# Side-chain replacements in a minibinder against a Bradyrhizobium oxidoreductase

The target was an NAD(P)H-flavin oxidoreductase containing an FMN-binding domain, from an unclassified Bradyrhizobium.

Target sequence: MSVITVGRGDEITGMTVSSLSSLSVDPPSVIVSLNRNASSWPILQRERVFGANLLAADQIDVAERFAGKGGLKGAERFAGAEWRRHVTGVPLLAGALAALDCEVEEIIERHSHGIVIGRVVHVEVAPQAAALAYWHGGYVPVDREDDLARLAALSVPDPRLPPKR

Starting minibinder sequence: SRAEEAAERIIARLRQGLPANDDEGYAIFLTGSPEEMREAVLLLARELRRIATEEFPRSPNPAKAVLVAINLRNFLQQITEEEWARRYNQ

Predicted structure:
Amino acid sequence: MSVITVGRGDEITGMTVSSLSSLSVDPPSVIVSLNRNASSWPILQRERVFGANLLAADQIDVAERFAGKGGLKGAERFAGAEWRRHVTGVPLLAGALAALDCEVEEIIERHSHGIVIGRVVHVEVAPQAAALAYWHGGYVPVDREDDLARLAALSVPDPRLPPKR
Amino acid sequence: SRAEEAAERIIARLRQGLPANDDEGYAIFLTGSPEEMREAVLLLARELRRIATEEFPRSPNPAKAVLVAINLRNFLQQITEEEWARRYNQ
């Protein structure tokens, strides 16, 4: 799970996405699919910069807020966490596993979505942060050996056991 | 072990920004035992943790390491969702 952030001034917003992928390692580029009806879309098109924030294991609340939990909208979603601005001026999440400052290279509009290709121009990392995986409607940390063993067991269940909810 | 060899091949592919699902290492998720598959997932998850804890802090520009981590995280998520669907949606 990642959070896409947009806006450089007071008009800021963002959205939780599962579609963030690496497009190229060299040069560093990302690709993400965004709903064109989201409030983030016109800001992204105008500013042509965005933040891509890979959440740490202790940032589940951020993922939920940017998914709209509690009916939060726009700048309200940023409350409860620390954000910093770097090269593009877009808010990047402090303490994220990685926070990518991106310039839009290309937008391809198709149906209800836009495919956004971004060139990574700056990265902030938290070297002690654990990654956060999303599995079957829940969040699983990638940190302690017990967490990794749990992820492996959940990923390849014993066929003789019933599924868990 | 088969799982170790598979994980090493998958990691190498993902470090190059290449798909891993057309490589010999991917076969463990097609024909491997549940135990072999779990070991492969464990090894891949350990590598994701290793990249984040060791490679991110060592570089003044960790962008490439972060992209490799994204590839590996997405691969892990894809494998786990497909295996679950296969075993429990019939």
């Amino acid at each position: 799970m990642s959070v896409i952030t947009v806006g450089r001034g007071d008009e800021i917003t963002g959205m939780t996405v599962s579609s963030l992928s690496s497009l190229s390692v060299d040069p560093p580029s990302v690709i993400v699919s965004l709903n064109r009806n989201a409030s983030s879309w016109p800001i992204l098109q105008r500013e042509r910069v965005f933040g891509a924030n890979l959440l740490a294991a202790d940032q589940i609340d951020v993922a939920e807020r940017f998914a709209g939990k509690g009916g939060l909208k726009g700048a309200e979603r940023f409350a409860g966490a620390e954000w910093r601005r770097h090269v593009t001026g877009v808010p990047l999440l402090a303490g994220a596993l990685a926070a990518l400052d991106c310039e839009v290279e290309e937008i391809i509009e198709r149906h209800s979505h836009g495919i956004v290709i971004g060139r990574v121009v700056h990265v902030e990392v938290a070297p002690q942060a654990a990654a956060l995986a999303y599995w079957h409607g829940g969040y699983v940390p990638v940190d302690r050996e017990d967490d990794l063993a749990r992820l492996a067991a959940l990923s390849v269940p014993d066929p003789r056991l019933p599924p868990k909810r | 072990s088969r799982a170790e060899e598979a994980a090493e091949r998958i990691i190498a592919r993902l470090r190059q920004g290449l798909p891993a699902n057309d490589d010999e290492g991917y076969a463990i998720f097609l024909t491997g035992s549940p135990e072999e598959m779990r070991e492969a997932v464990l090894l891949l998850a350990r590598e994701l943790r290793r990249i984040a804890t060791e490679e991110f802090p060592r570089s003044p520009n960790p962008a490439k390491a972060v992209l490799v981590a994204i590839n590996l995280r997405n691969f892990l998520q894809q494998i786990t969702e497909e295996e679950w669907a296969r075993r429990y949606n019939q």

None of these binders was made or assayed, and all structures and effects on binding are predictions.

## Helix 3 and the target surface around L148 and L97

The first variant carried A45L, replacing an alanine in binder helix 3 that rested against target L148. Predicted binding was essentially unchanged, and the starting design remained the current lead. The leucine also reached target L151 and A152, but losses elsewhere, including a hydrogen bond from binder R49 to the backbone of target D143, may have offset the extra packing.

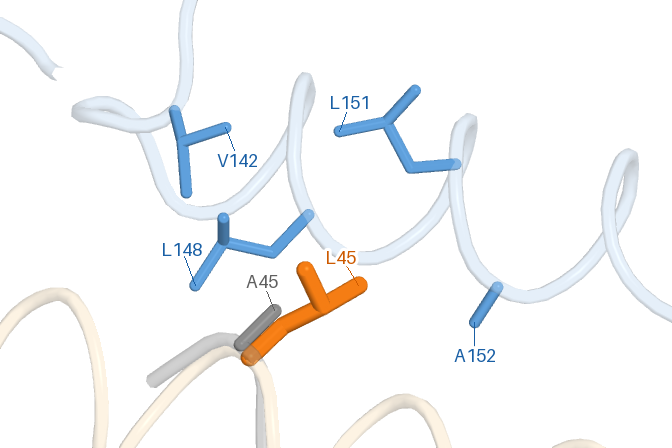
A45L beside target V142, L148, L151 and A152, with the old side chain in gray, the new one in orange and target residues in blue. Throughout, dashed lines are the polar contacts of just the one model drawn; some don't hold up in repeat predictions, and the text doesn't count them.

Further along helix 3, A52I replaced an alanine that only grazed target L97. It was predicted to boost binding greatly, and the variant became the current lead. The isoleucine packed against L97, probably filling hydrophobic space that a methyl group could not. Binder T80 and W84 also gained hydrogen bonds to target S155 and the L154 backbone, respectively.

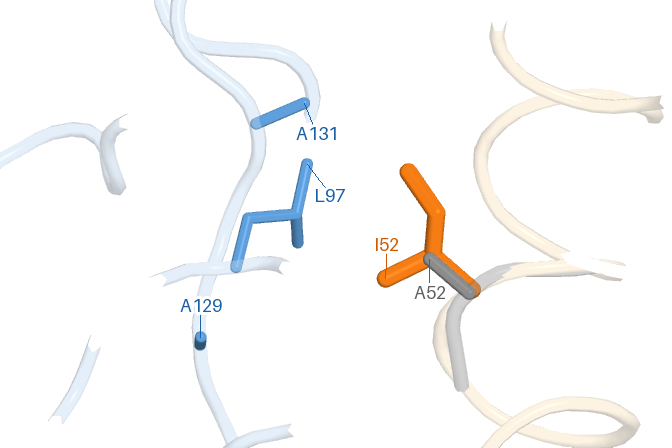
A52I with target L97, A129 and A131.

## Helices 3 and 4 against the target's loops

A63M/K64T altered the beginning of binder helix 4, where A63 touched target P28, and K64 lay against target V25 and formed a salt bridge with D26. The predicted effect was negative, and the pair was dropped. The methionine extended to target V120 through V123, whereas the threonine kept only V25. Crowding or the missing salt bridge could have been responsible, but the replacements were not examined separately.

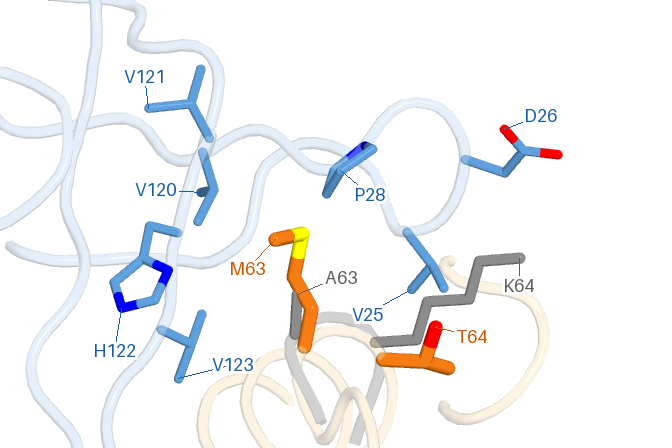
A63M/K64T with target V25, D26, P28 and V120 through V123.

Near the other end of helix 4, W84F replaced a tryptophan that contacted target H136, P157 and P163 and donated a hydrogen bond to the L154 backbone. By the model, this variant was about as likely to bind as the current lead, which was retained. The phenylalanine lost that bond but lay against target W135 and H136, while binder Q77 and E81 gained hydrogen bonds. Another aromatic ring thus seemed adequate, perhaps helped by these adjustments.

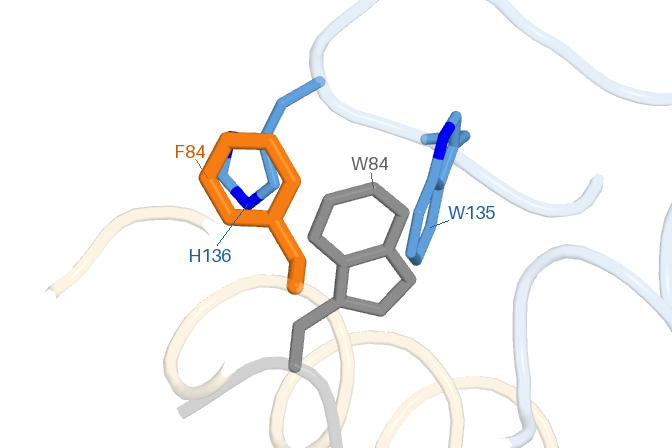
W84F with target W135 and H136, the old binder superimposed on the new pose.

One turn later, R87Y replaced an arginine lying along target P157 and P159. The replacement was predicted to boost binding and was carried forward. The tyrosine kept both prolines, added target P163 and formed hydrogen bonds with the backbone of L161 and P162. It probably suited this proline-rich tail because an aromatic face packs well against proline rings, while a hydroxyl can engage exposed backbone.

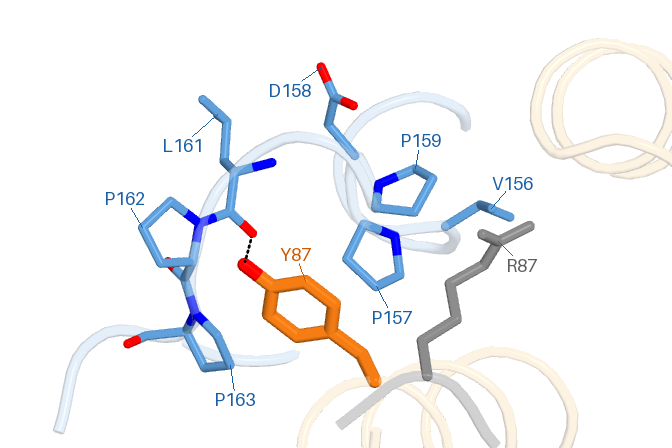
R87Y with target P157, P159, L161, P162 and P163.

R15I/R38K combined replacements in binder helices 1 and 3. R15 had scarcely reached target V25, whereas R38 touched target V156 and hydrogen-bonded to the backbone of V156 and P157. The model made this variant less likely to bind, and it was set aside. The isoleucine remained peripheral, and the lysine touched V156 without the hydrogen bonds. Losing the arginine's guanidinium group at position 38 was a plausible cause, although it was not isolated, and binder K64 also lost its salt bridge.

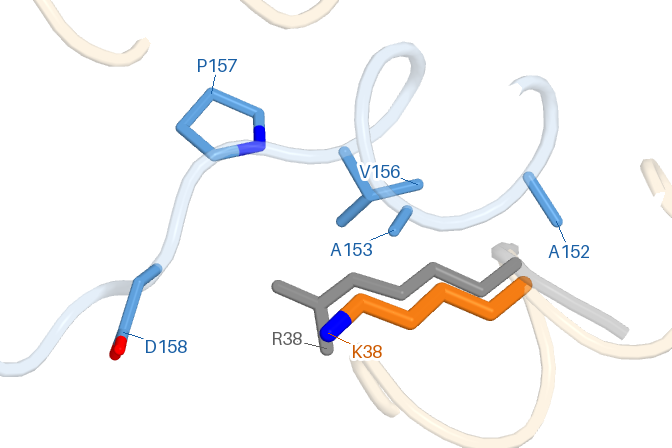
R38K with target A152, A153, V156, P157 and D158.

Y87M exchanged the binder tyrosine that engaged the prolines and backbone of the target's tail. It was predicted to diminish binding, so the tyrosine stayed. The methionine still touched target P157 and P159 but lost P163 and the hydrogen bonds, suggesting that hydrophobic bulk alone could not stand in for the ring and hydroxyl.

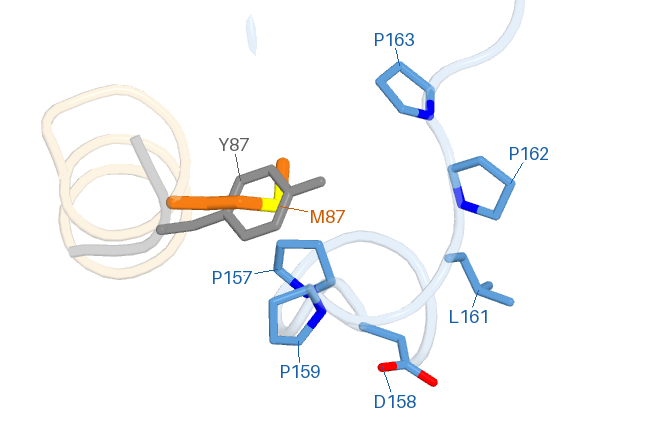
Y87M with target P157, P159, L161, P162 and P163.

P62F/W84N changed both ends of binder helix 4, where P62 sat against target V123 and V125, and W84 met target H136, P157 and the L154 backbone. The predicted effect was strongly negative, and neither replacement was kept. The variant could not be placed reliably on the target, so no contacts were available to explain the result or divide it between the sites.

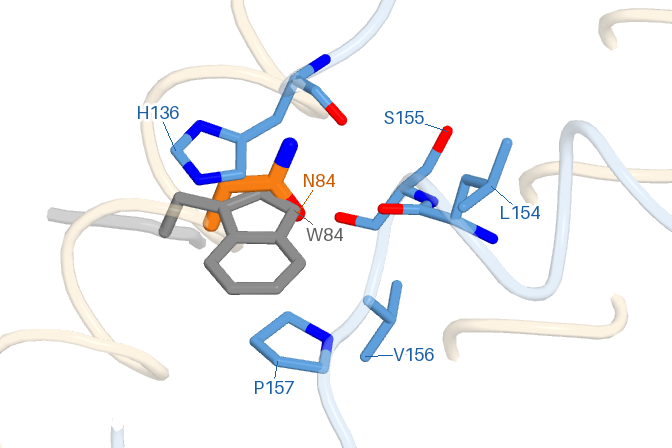
W84N with target H136 and L154 through P157, the variant superimposed on the earlier design's pose.

Y87E put a carboxylate in place of the binder ring that spanned target P157, P159 and P163. By the model, binding became less likely, and the current lead stood. The glutamate touched only P159 and made none of the tyrosine's hydrogen bonds, consistent with a charged group that neither packs well on prolines nor donates to backbone carbonyls.

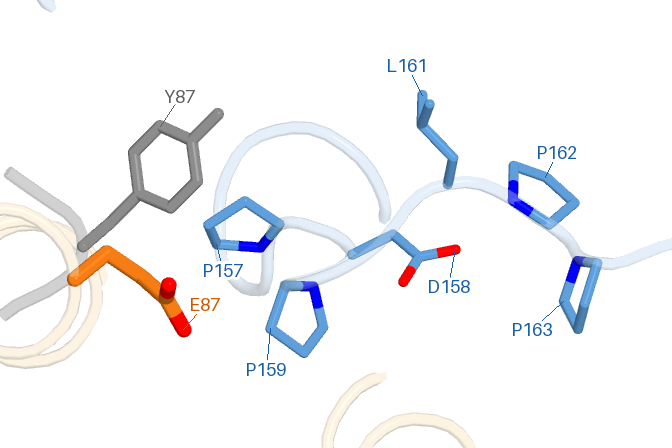
Y87E with target P157, D158, P159 and L161 through P163.

P62K replaced only the binder proline that rested on target V123 and V125. It was predicted to diminish binding sharply and was discarded. The lysine made little contact with either valine, and binder R49 lost its salt bridge to target E145. Proline probably offered a compact fit to this strand and may have shaped the start of helix 4, an interpretation also compatible with P62F/W84N.

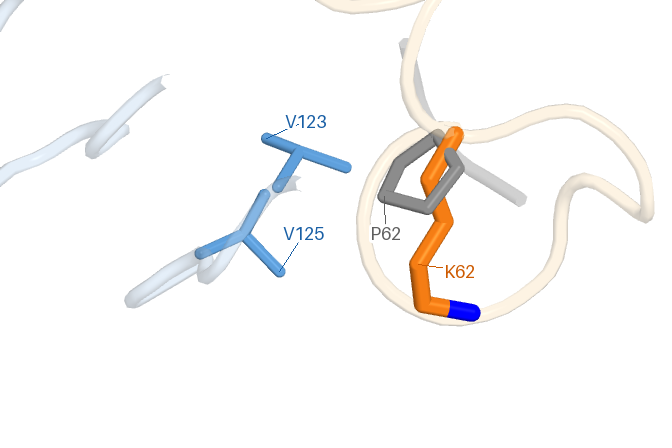
P62K with target V123 and V125.

## The surface around target W135

A45L was introduced again, now alongside A52I and R87Y, with the binder alanine still touching target L148. Its predicted effect was positive, and the variant became the current lead. The leucine contacted target W135 as well as L148 and L151. It had not reached W135 in the first variant, so the intervening replacements may have positioned it to fill this hydrophobic site more effectively.

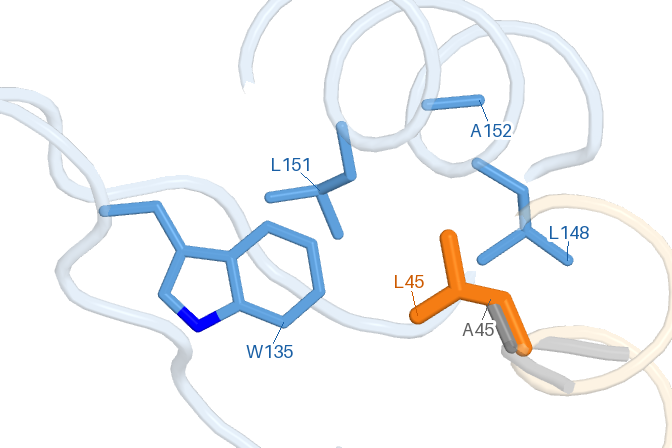
A45L with target W135, L148, L151 and A152.

R73Q/E83Q removed opposite charges from binder helix 4. R73 had only brushed target M1, S2, L20 and L54, while E83 lay against target V156. The pair was predicted to boost binding, and both replacements entered the current lead. Binder Q73 formed a hydrogen bond to the backbone of target L132, Q83 kept the V156 contact, and binder V41 gained packing with target W135. The new hydrogen bond was a possible explanation, but neither replacement could be credited alone.

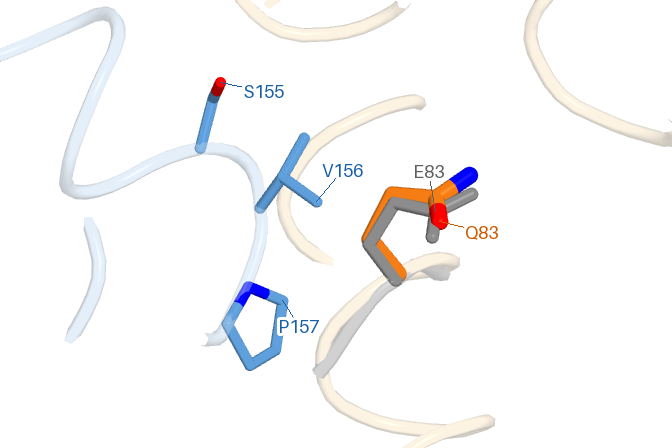
E83Q with target S155, V156 and P157.

## The patches at target V25 and L97

In binder helix 1, L14D replaced a leucine in marginal contact with target V25. The predicted effect was neutral, and the replacement was not adopted. The aspartate had no persistent target partner, and the contacts of binder K64 with target D26 and binder V68 with target V25 disappeared. These interactions therefore seemed dispensable, which weakened the salt bridge explanation for A63M/K64T.

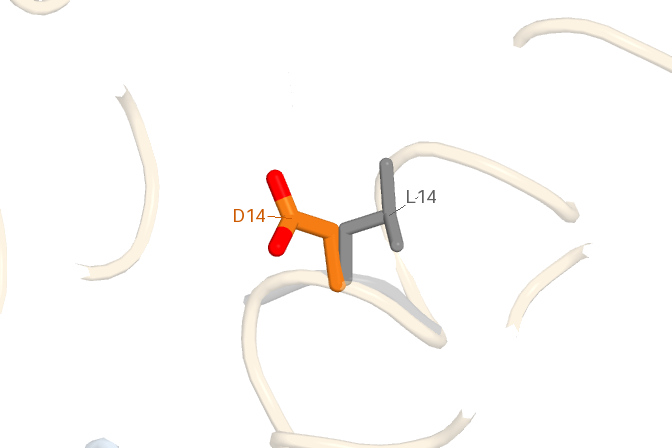
L14D, with no target residue near enough to be drawn.

I52E/F56W altered neighboring turns of binder helix 3, where both residues touched target L97 and F56 also met target V125. This variant was less likely to bind, by the model, and was not retained. Those contacts persisted, and the tryptophan added target A98, but binder V41 and L45 lost target W135. Placing a charge against L97 was probably costly, in keeping with A52I, although the larger ring may have contributed.

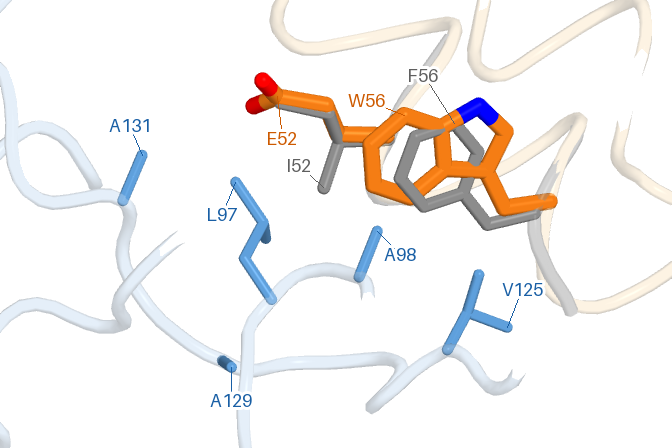
I52E/F56W with target L97, A98, V125, A129 and A131.

V68Y enlarged a valine of binder helix 4 that leaned on target V25. Predicted binding hardly moved, leaving the current lead in place. The tyrosine found no stable target contact, while binder Q77 gained a hydrogen bond to target W135. As with L14D, packing from position 68 appeared to matter little.

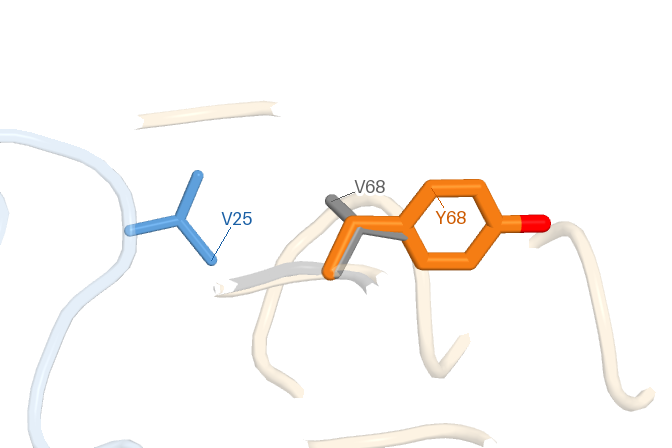
V68Y with target V25.

## Contacts at target H136 and E145

W84R replaced the binder tryptophan that lay against target H136 and P157 and hydrogen-bonded to the L154 backbone. It was predicted to diminish binding and was rejected. The arginine kept these interactions and added a hydrogen bond to H136, so its own contacts did not explain the outcome, although binder V41 and L45 again lost target W135. Because phenylalanine had been tolerated without the backbone bond, an uncharged aromatic ring seemed more important here than hydrogen bonding.

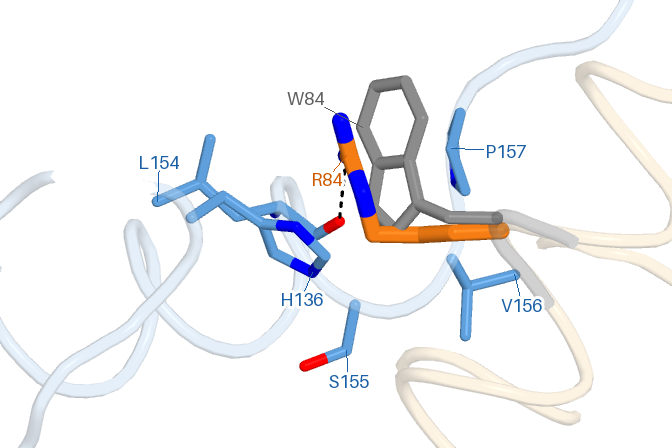
W84R with target H136 and L154 through P157.

In binder helix 3, R46F replaced an arginine that formed a salt bridge with target E145. By the model, the variant was far less likely to bind, and the arginine was kept. The phenylalanine lay against target E145 and L148, but the salt bridge was gone, as was that from binder R49. The added packing probably could not compensate for leaving E145 without these charged partners.

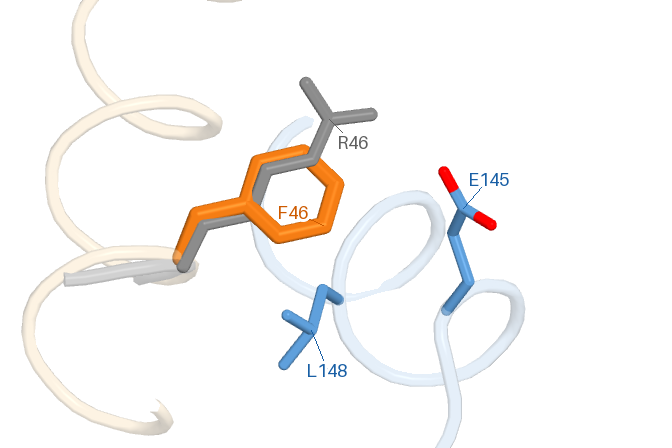
R46F with target E145 and L148.

## The interface as a whole

The best design in the series carried A45L/A52I/R73Q/E83Q/R87Y. It was predicted to be far more likely to bind than the starting design, and its interface was modelled with confidence.

Final sequence: SRAEEAAERIIARLRQGLPANDDEGYAIFLTGSPEEMREAVLLLLRELRRIITEEFPRSPNPAKAVLVAINLQNFLQQITEEQWARYYNQ

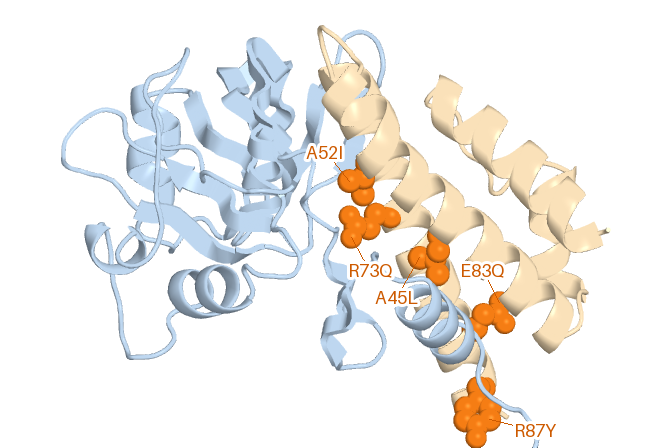
The final complex, with the target in pale blue, the binder in pale orange and side chains that differ from the start as orange spheres.

On binder helix 3, the predictions favored branched hydrophobic side chains: isoleucine at 52 against target L97 and, in the later background, leucine at 45 among target W135, L148 and L151. They also favored binder R46, which paired with target E145 alongside binder R49. Support for arginine at 38, facing the backbone of the target's tail, came only from a double replacement.

On helix 4, the predictions favored a compact proline at 62 against target V123 and V125, an aromatic ring at 84 beside target H136, and tyrosine at 87 against the proline-rich tail. Glutamines at 73 and 83 were favored as a pair, while binder positions 14 and 68 tolerated the replacements examined.

The model argued against removing the positive charge at binder position 46, placing lysine at 62 or arginine at 84, giving up tyrosine at 87 and, less certainly, introducing an acid at 52. Additional contacts did not reliably improve predicted binding, which benefited most where a side chain matched the chemistry of the surface it faced.